Substitutions in a nanobody against bacterial ThiS

Target, thiamine biosynthesis protein ThiS: MLVYVNGRQQEVPEGSTVADLINLLEVQPRRIAVERNRQLVRRAAFADTSLAPEDRIEIVTLVGGG

Starting nanobody: QVQLVETGGGLVQPGGSLRLSCTASGFTVDEYVMHWVRQAPGKGLEWLSSIGEDPDDISYADSVKGRFTISRDNAKNTLYLQMNSLQPDDTAVYFCAREPGPDEKLPGVYWGQGTQVTVSS

The two are predicted to dock like this:
Amino acid sequence: MLVYVNGRQQEVPEGSTVADLINLLEVQPRRIAVERNRQLVRRAAFADTSLAPEDRIEIVTLVGGG
Amino acid sequence: QVQLVETGGGLVQPGGSLRLSCTASGFTVDEYVMHWVRQAPGKGLEWLSSIGEDPDDISYADSVKGRFTISRDNAKNTLYLQMNSLQPDDTAVYFCAREPGPDEKLPGVYWGQGTQVTVSS
């Protein structure tokens, strides 16, 4: 199925979670915030948040600090 | 357990000032990079400011530079955001966030519950 990550198409297996997406993309740096359809997905909910077709995922890297 | 609690939000007139506080539990605020982030109604997350383990490692987004000041009080284990010259488009929920530690493999920041700031006449 297709989702959008930071405005770009990304194919993911059916039944993928936000955690699965993060692992698939090998996200770096690890200081990230995730939104699904303009709603914050907290770190503790990554594994419990299922993706749906056409979901809009924003992975925001927090800037600054060392 | 890691906890962050933001306070100090409220209703303020344009041009006004507020100081937000973020009290930390389960770690000390000088051990990790800490951030302030906001989310305006119907908008995405906007990073505002960071302070590193070294207190001289401070950064601001261009949108708030000169108006907002990040600081911390290690004795109270509290992070602050002084906000001056507030305007209606500063209306948002403000969060503090802590980076994962260098030894943590799981990505994602730790969040507080957020505090509402409303700038309106």

The site on ThiS combined arginines (Arg30, Arg31, Arg42, Arg43), hydrophobic residues (Ile22, Ile32, Leu40, Leu62, Val63) and a glycine-rich tail. The nanobody's CDR3 lay along Arg30 to Ile32 and reached Arg43, while its framework, CDR1 and CDR2 met Leu62 and the tail. Numbering is sequential along each chain and follows no antibody scheme. All structures and binding effects here were computed, not measured, and however plausible, remain predictions.

1. S50R+E99L was predicted to bind worse than the starting design. In the binder, Ser50 of CDR2 had hydrogen-bonded to the backbone of target Val63, and Glu99 of CDR3 had formed a salt bridge with target Arg31, which leucine cannot do. The variant could not be placed reliably and was dropped.

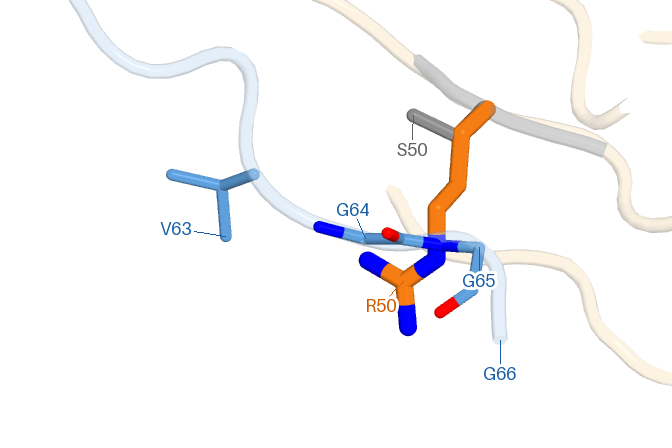
S50R laid onto the earlier pose near target Val63 to Gly66, with the old side chain gray, the new one orange and target residues blue. The close-ups each come from a single predicted structure, whose polar contacts are dashed; only those that persist from model to model count as bonds in the text.

2. S50H+L106T improved predicted binding and became the best design so far. His50 kept the hydrogen bond to target Val63 and added one to the Gly65 backbone, while Thr106 in CDR3 held target Arg43 much as leucine had. The binder's Glu99 lost its salt bridge. The extra hold on the tail may have helped, but neither substitution was tested alone.

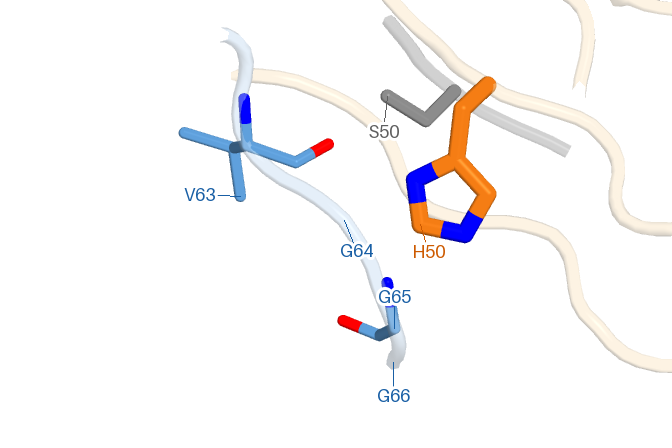
S50H beside target Val63 to Gly66.

3. With P100F+V109L, the nanobody was predicted to bind worse than the round 2 design. In CDR3, Pro100 had rested against target Arg30, and Val109 had fitted among target Arg31, Ile32 and Leu62. Larger side chains may have crowded this stretch, though no dependable pose emerged to show it.

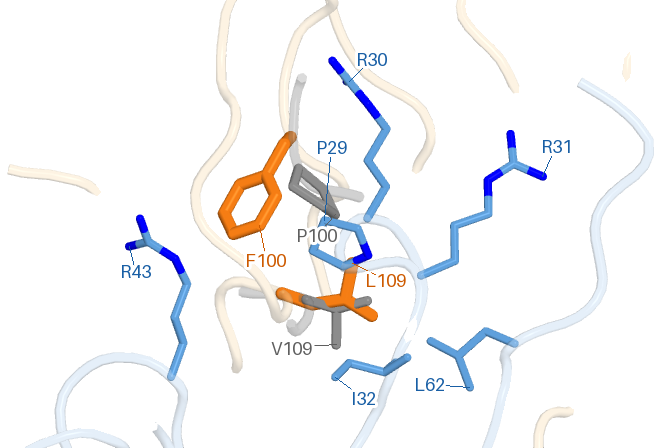
P100F+V109L with target Pro29 to Ile32, Arg43 and Leu62.

4. G108P was predicted to bind far worse. The backbone of Gly108 in CDR3 had hydrogen-bonded to target Arg30 and Arg43. Proline lacks an amide hydrogen and restricts backbone shape, so it probably disturbed that arrangement, but the variant's position on the target was uncertain.

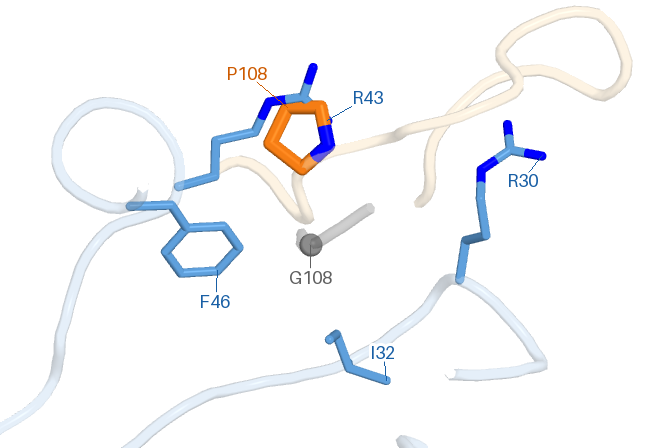
G108P laid onto the earlier pose, with target Arg30, Ile32, Arg43 and Phe46.

5. K105D+T106K left predicted binding about the same and was not kept. CDR3 position 105 only grazed target Arg30 with either charge. Lys106 retained the backbone hydrogen bond to target Arg43, which needs no particular side chain, but lost threonine's packing there.

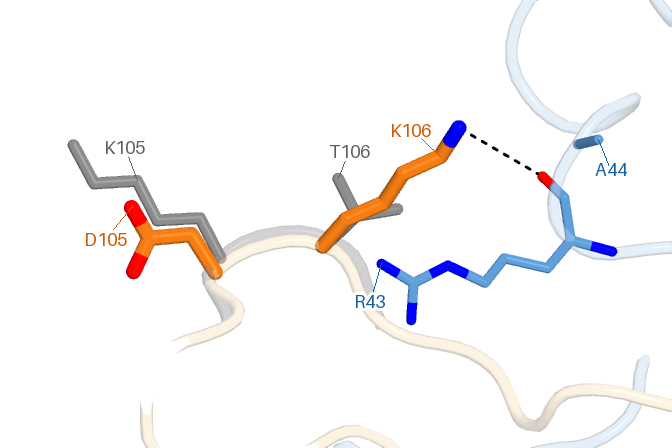
K105D+T106K near target Arg43 and Ala44.

6. For S59T+G108N, predicted binding was far worse, and no trustworthy pose was found. Ser59 in CDR2 had made no lasting target contact, so suspicion fell on the loss of the binder's Gly108, where there may be little room for a side chain.

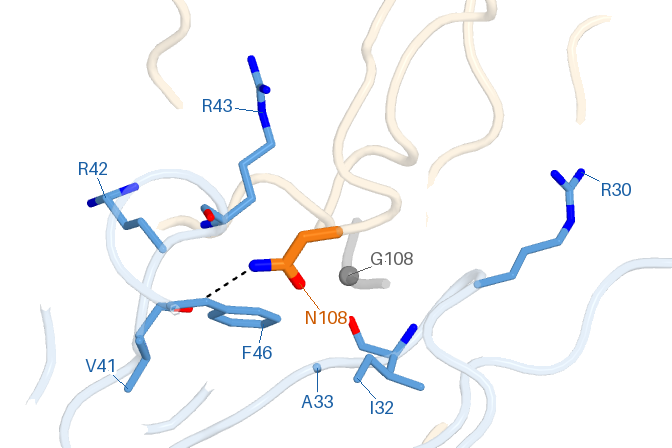
G108N among target Arg30, Ile32, Arg42, Arg43 and Phe46.

7. D57H+E99R was predicted to bind far worse. Asp57 in CDR2 had hydrogen-bonded to the backbone of target Gly66, and the binder's Glu99 had lain against target Arg31. Repulsion between two arginines was a plausible cause, although the new contacts could not be established.

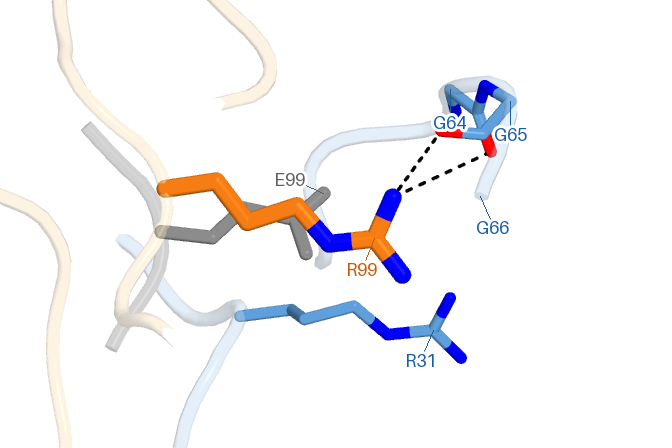
E99R with target Arg31 and Gly64 to Gly66.

8. T106D+P107F made little difference to predicted binding. In CDR3, Asp106 formed a salt bridge with target Arg43, and Phe107 added target Val27 to proline's contacts. Losses elsewhere may have offset these gains, including the hydrogen bonds from His50 to target Val63 and from Tyr110 to target Arg43. The round 2 design stayed.

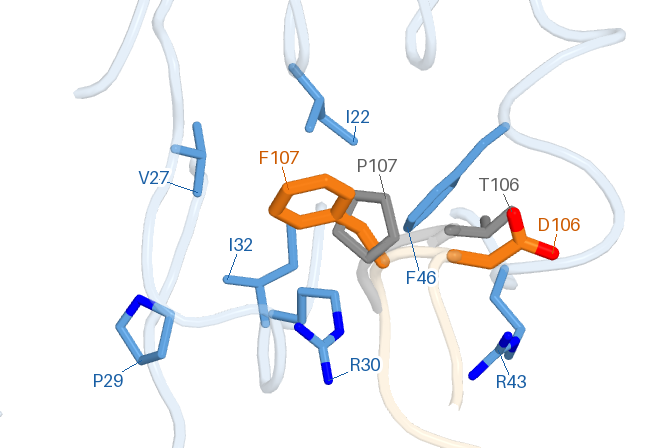
T106D+P107F with target Ile22, Val27, Arg30, Ile32 and Arg43.

9. H35F was predicted to bind far better and became the best design so far. Both side chains at this CDR1 position touched target Leu62, but the nonpolar phenyl ring presumably suited leucine better than the polar imidazole had. The binder's Glu99 also regained its salt bridge with target Arg31, while its His50 gave up some hold on the tail and its Pro107 left target Ile22.

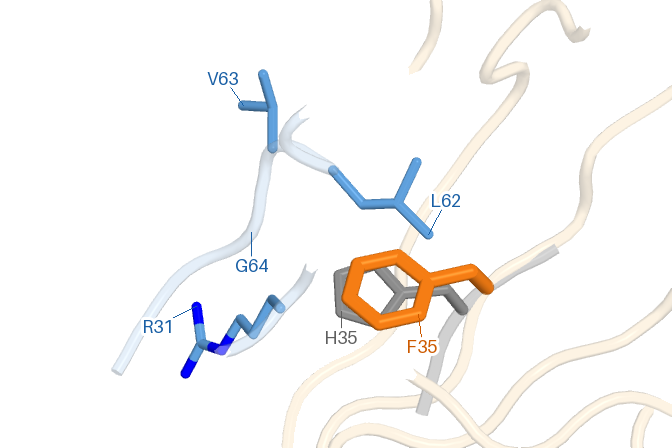
H35F beside target Arg31 and Leu62 to Gly64.

10. K105Q+G108E was predicted to bind far worse than the round 9 design. Gln105 kept lysine's backbone hydrogen bond to target Arg30. Glu108 pressed against target Ile32, Arg42, Arg43 and Phe46, but lost glycine's backbone pairing with Arg30. Together with rounds 4 and 6, this suggested that glycine's close fit mattered more than added contacts.

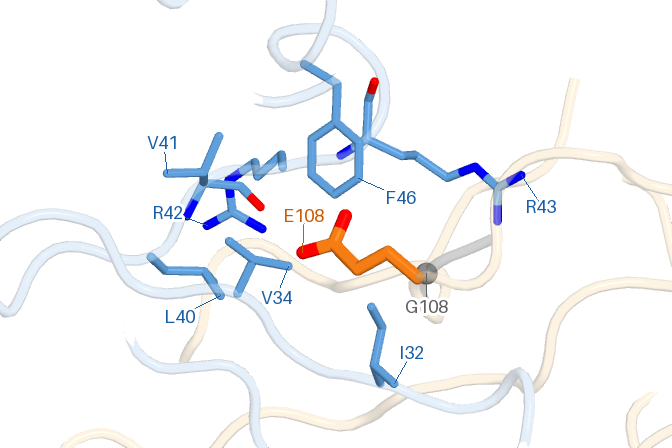
G108E among target Ile32, Arg42, Arg43 and Phe46.

11. P107S+Y110R worsened predicted binding. Ser107 still met target Arg30 and Ile32. In CDR3, however, Arg110 replaced tyrosine's hydrogen bond to target Arg43 with a nearby positive charge, a likely source of repulsion. The binder's Glu99 also lost contact with target Arg31.

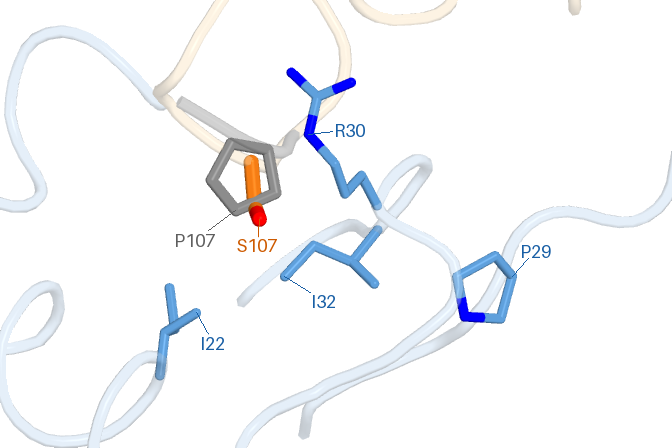
P107S with target Ile22, Pro29, Arg30 and Ile32.

12. D57N was predicted to bind about as well as the best design so far and was not kept. Asp57 had only brushed target Gly65 and Gly66, whereas the neutral Asn57 settled against Gly65, to no evident benefit.

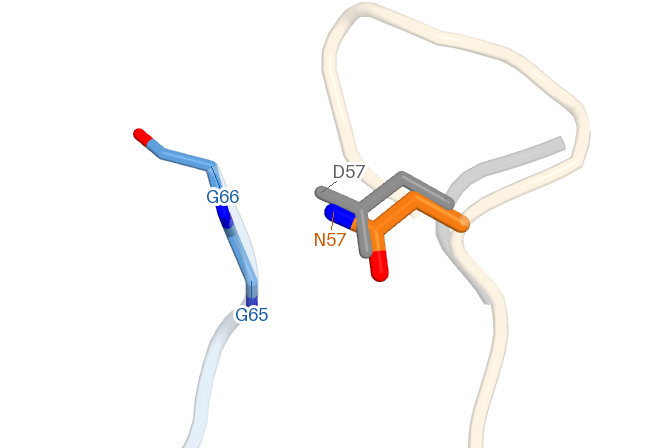
D57N beside target Gly65 and Gly66.

13. F35L+P107I made predicted binding far worse. Ile107 extended to target Ile22 and Val27, but Leu35 touched target Arg31 in place of Leu62, and the binder's Glu99 and Pro100 lost their packing against Arg31. Given round 9, removal of the aromatic ring seemed the likelier cause.

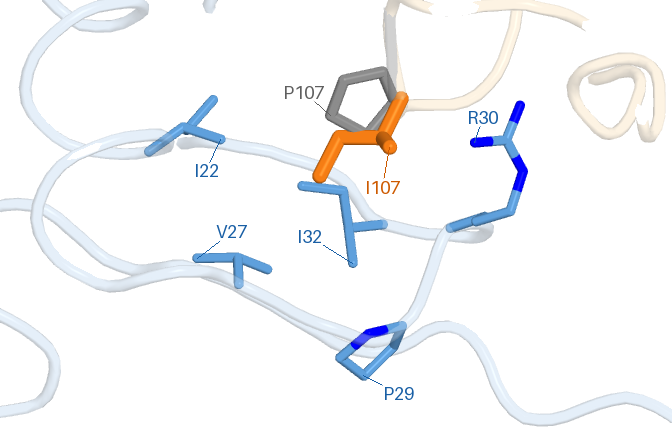
P107I with target Ile22, Val27, Arg30 and Ile32.

14. E53I+P107L was predicted to bind better, and both substitutions were carried forward. Leu107 kept proline's contacts with target Arg30 and Ile32 and added the hydrophobic Val27, while CDR2 position 53 had no persistent contact before or after. The new packing may have helped, but it was not isolated, and the variants of rounds 8 and 13 had also reached Val27 without a net gain.

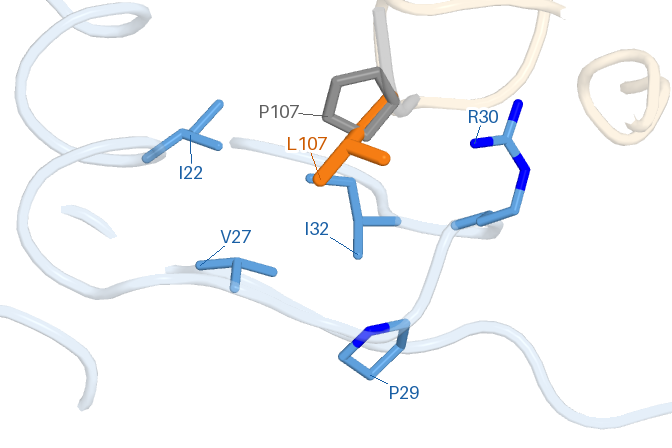
P107L with target Ile22, Val27, Arg30 and Ile32.

15. P102G+Y110V was predicted to bind far worse than the round 14 design. CDR3 position 102 stayed at the fringe of target Arg30, though glycine may have loosened the loop. The short Val110 lost tyrosine's hydrogen bond and packing with target Arg43. That arginine also lost its bond to the binder's Thr106 and sat near the binder's like-charged Arg98.

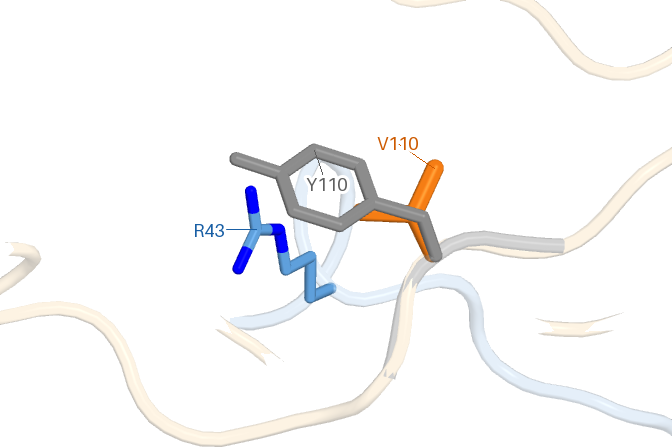
Y110V beside target Arg43.

16. F35H+H50S, which restored two starting residues, gave far worse predicted binding. His35 still met target Leu62, but Ser50 only skimmed target Val63 and Gly64, without histidine's hydrogen bond to Gly65. Round 9 pointed to the return of a polar ring beside Leu62 as the main cost.

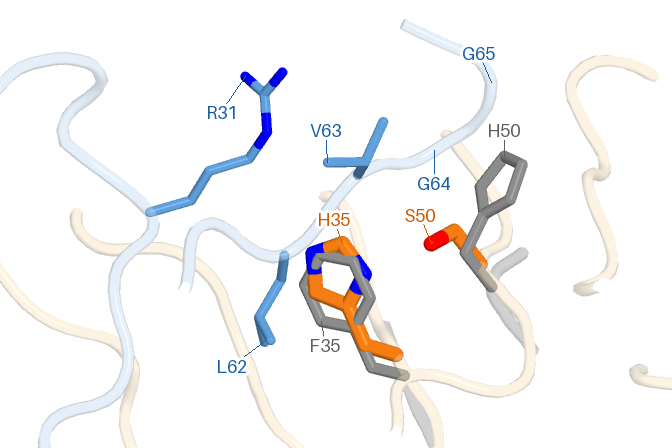
F35H+H50S with target Arg31 and Leu62 to Gly65.

17. H50S+D57N was predicted to bind better and was kept. With the binder's Phe35 in place, Ser50 touched target Gly64 and hydrogen-bonded to the Val63 backbone, a bond that the binder's Trp47 lost. Asn57 stayed against target Gly65 but gave up aspartate's bond to Gly66. D57N alone had been neutral in an earlier design, hinting at serine or the combination, but the contacts did not clearly explain the gain.

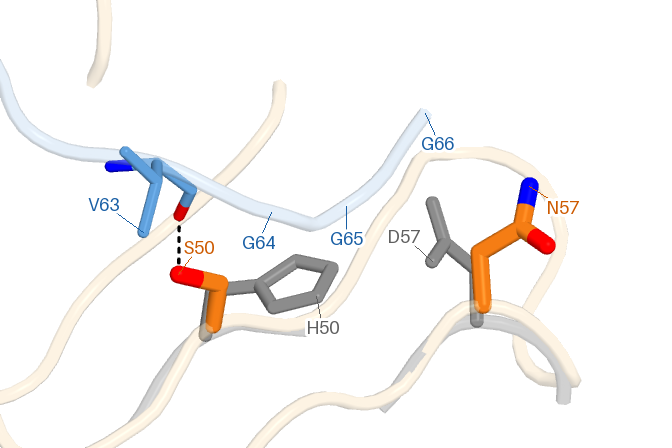
H50S+D57N beside target Val63 to Gly66.

The round 17 design was the best overall. It carried H35F+E53I+D57N+L106T+P107L and was predicted to bind far better than the start, with a confidently modelled interface.

Final nanobody: QVQLVETGGGLVQPGGSLRLSCTASGFTVDEYVMFWVRQAPGKGLEWLSSIGIDPDNISYADSVKGRFTISRDNAKNTLYLQMNSLQPDDTAVYFCAREPGPDEKTLGVYWGQGTQVTVSS

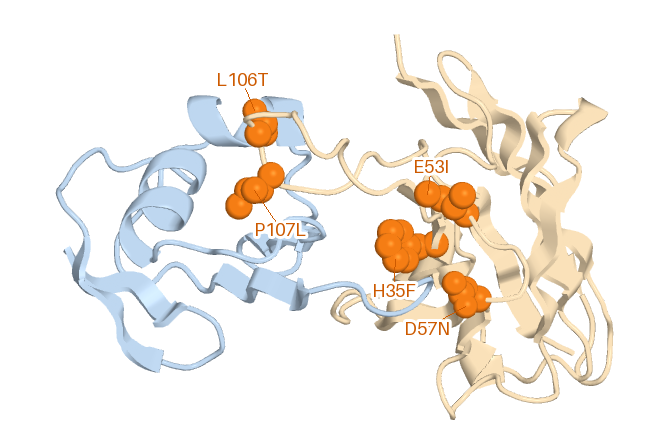
The final complex, with ThiS pale blue, the nanobody pale orange and side chains that differ from the start as orange spheres.

Against ThiS, the predictions favored a nonpolar surround for target Leu62, built from the binder's Phe35, Val37, Trp47 and Val109. Phenylalanine at 35 was the only gain traced to a single substitution. In CDR3 they favored Gly108 and Val109 pairing their backbones with target Arg30 and Ile32 and, less certainly, Leu107 reaching target Val27. Target Arg31 and Arg43 were best met by the binder's acidic Glu99 and Glu104 and its aromatic Tyr110.

The target's tail accepted serine or histidine at binder position 50 and aspartate or asparagine at 57, while binder positions 105 and 106 appeared tolerant. The framework's Gln39, Leu45 and Trp111 held target Arg38, Glu35 and Leu40 but were never varied. The predictions argued against replacing the binder's Gly108 and, on the evidence of paired substitutions, against arginine at 50, 99 or 110, extra bulk at 100 and 109, and loss of the aromatic rings at 35 and 110.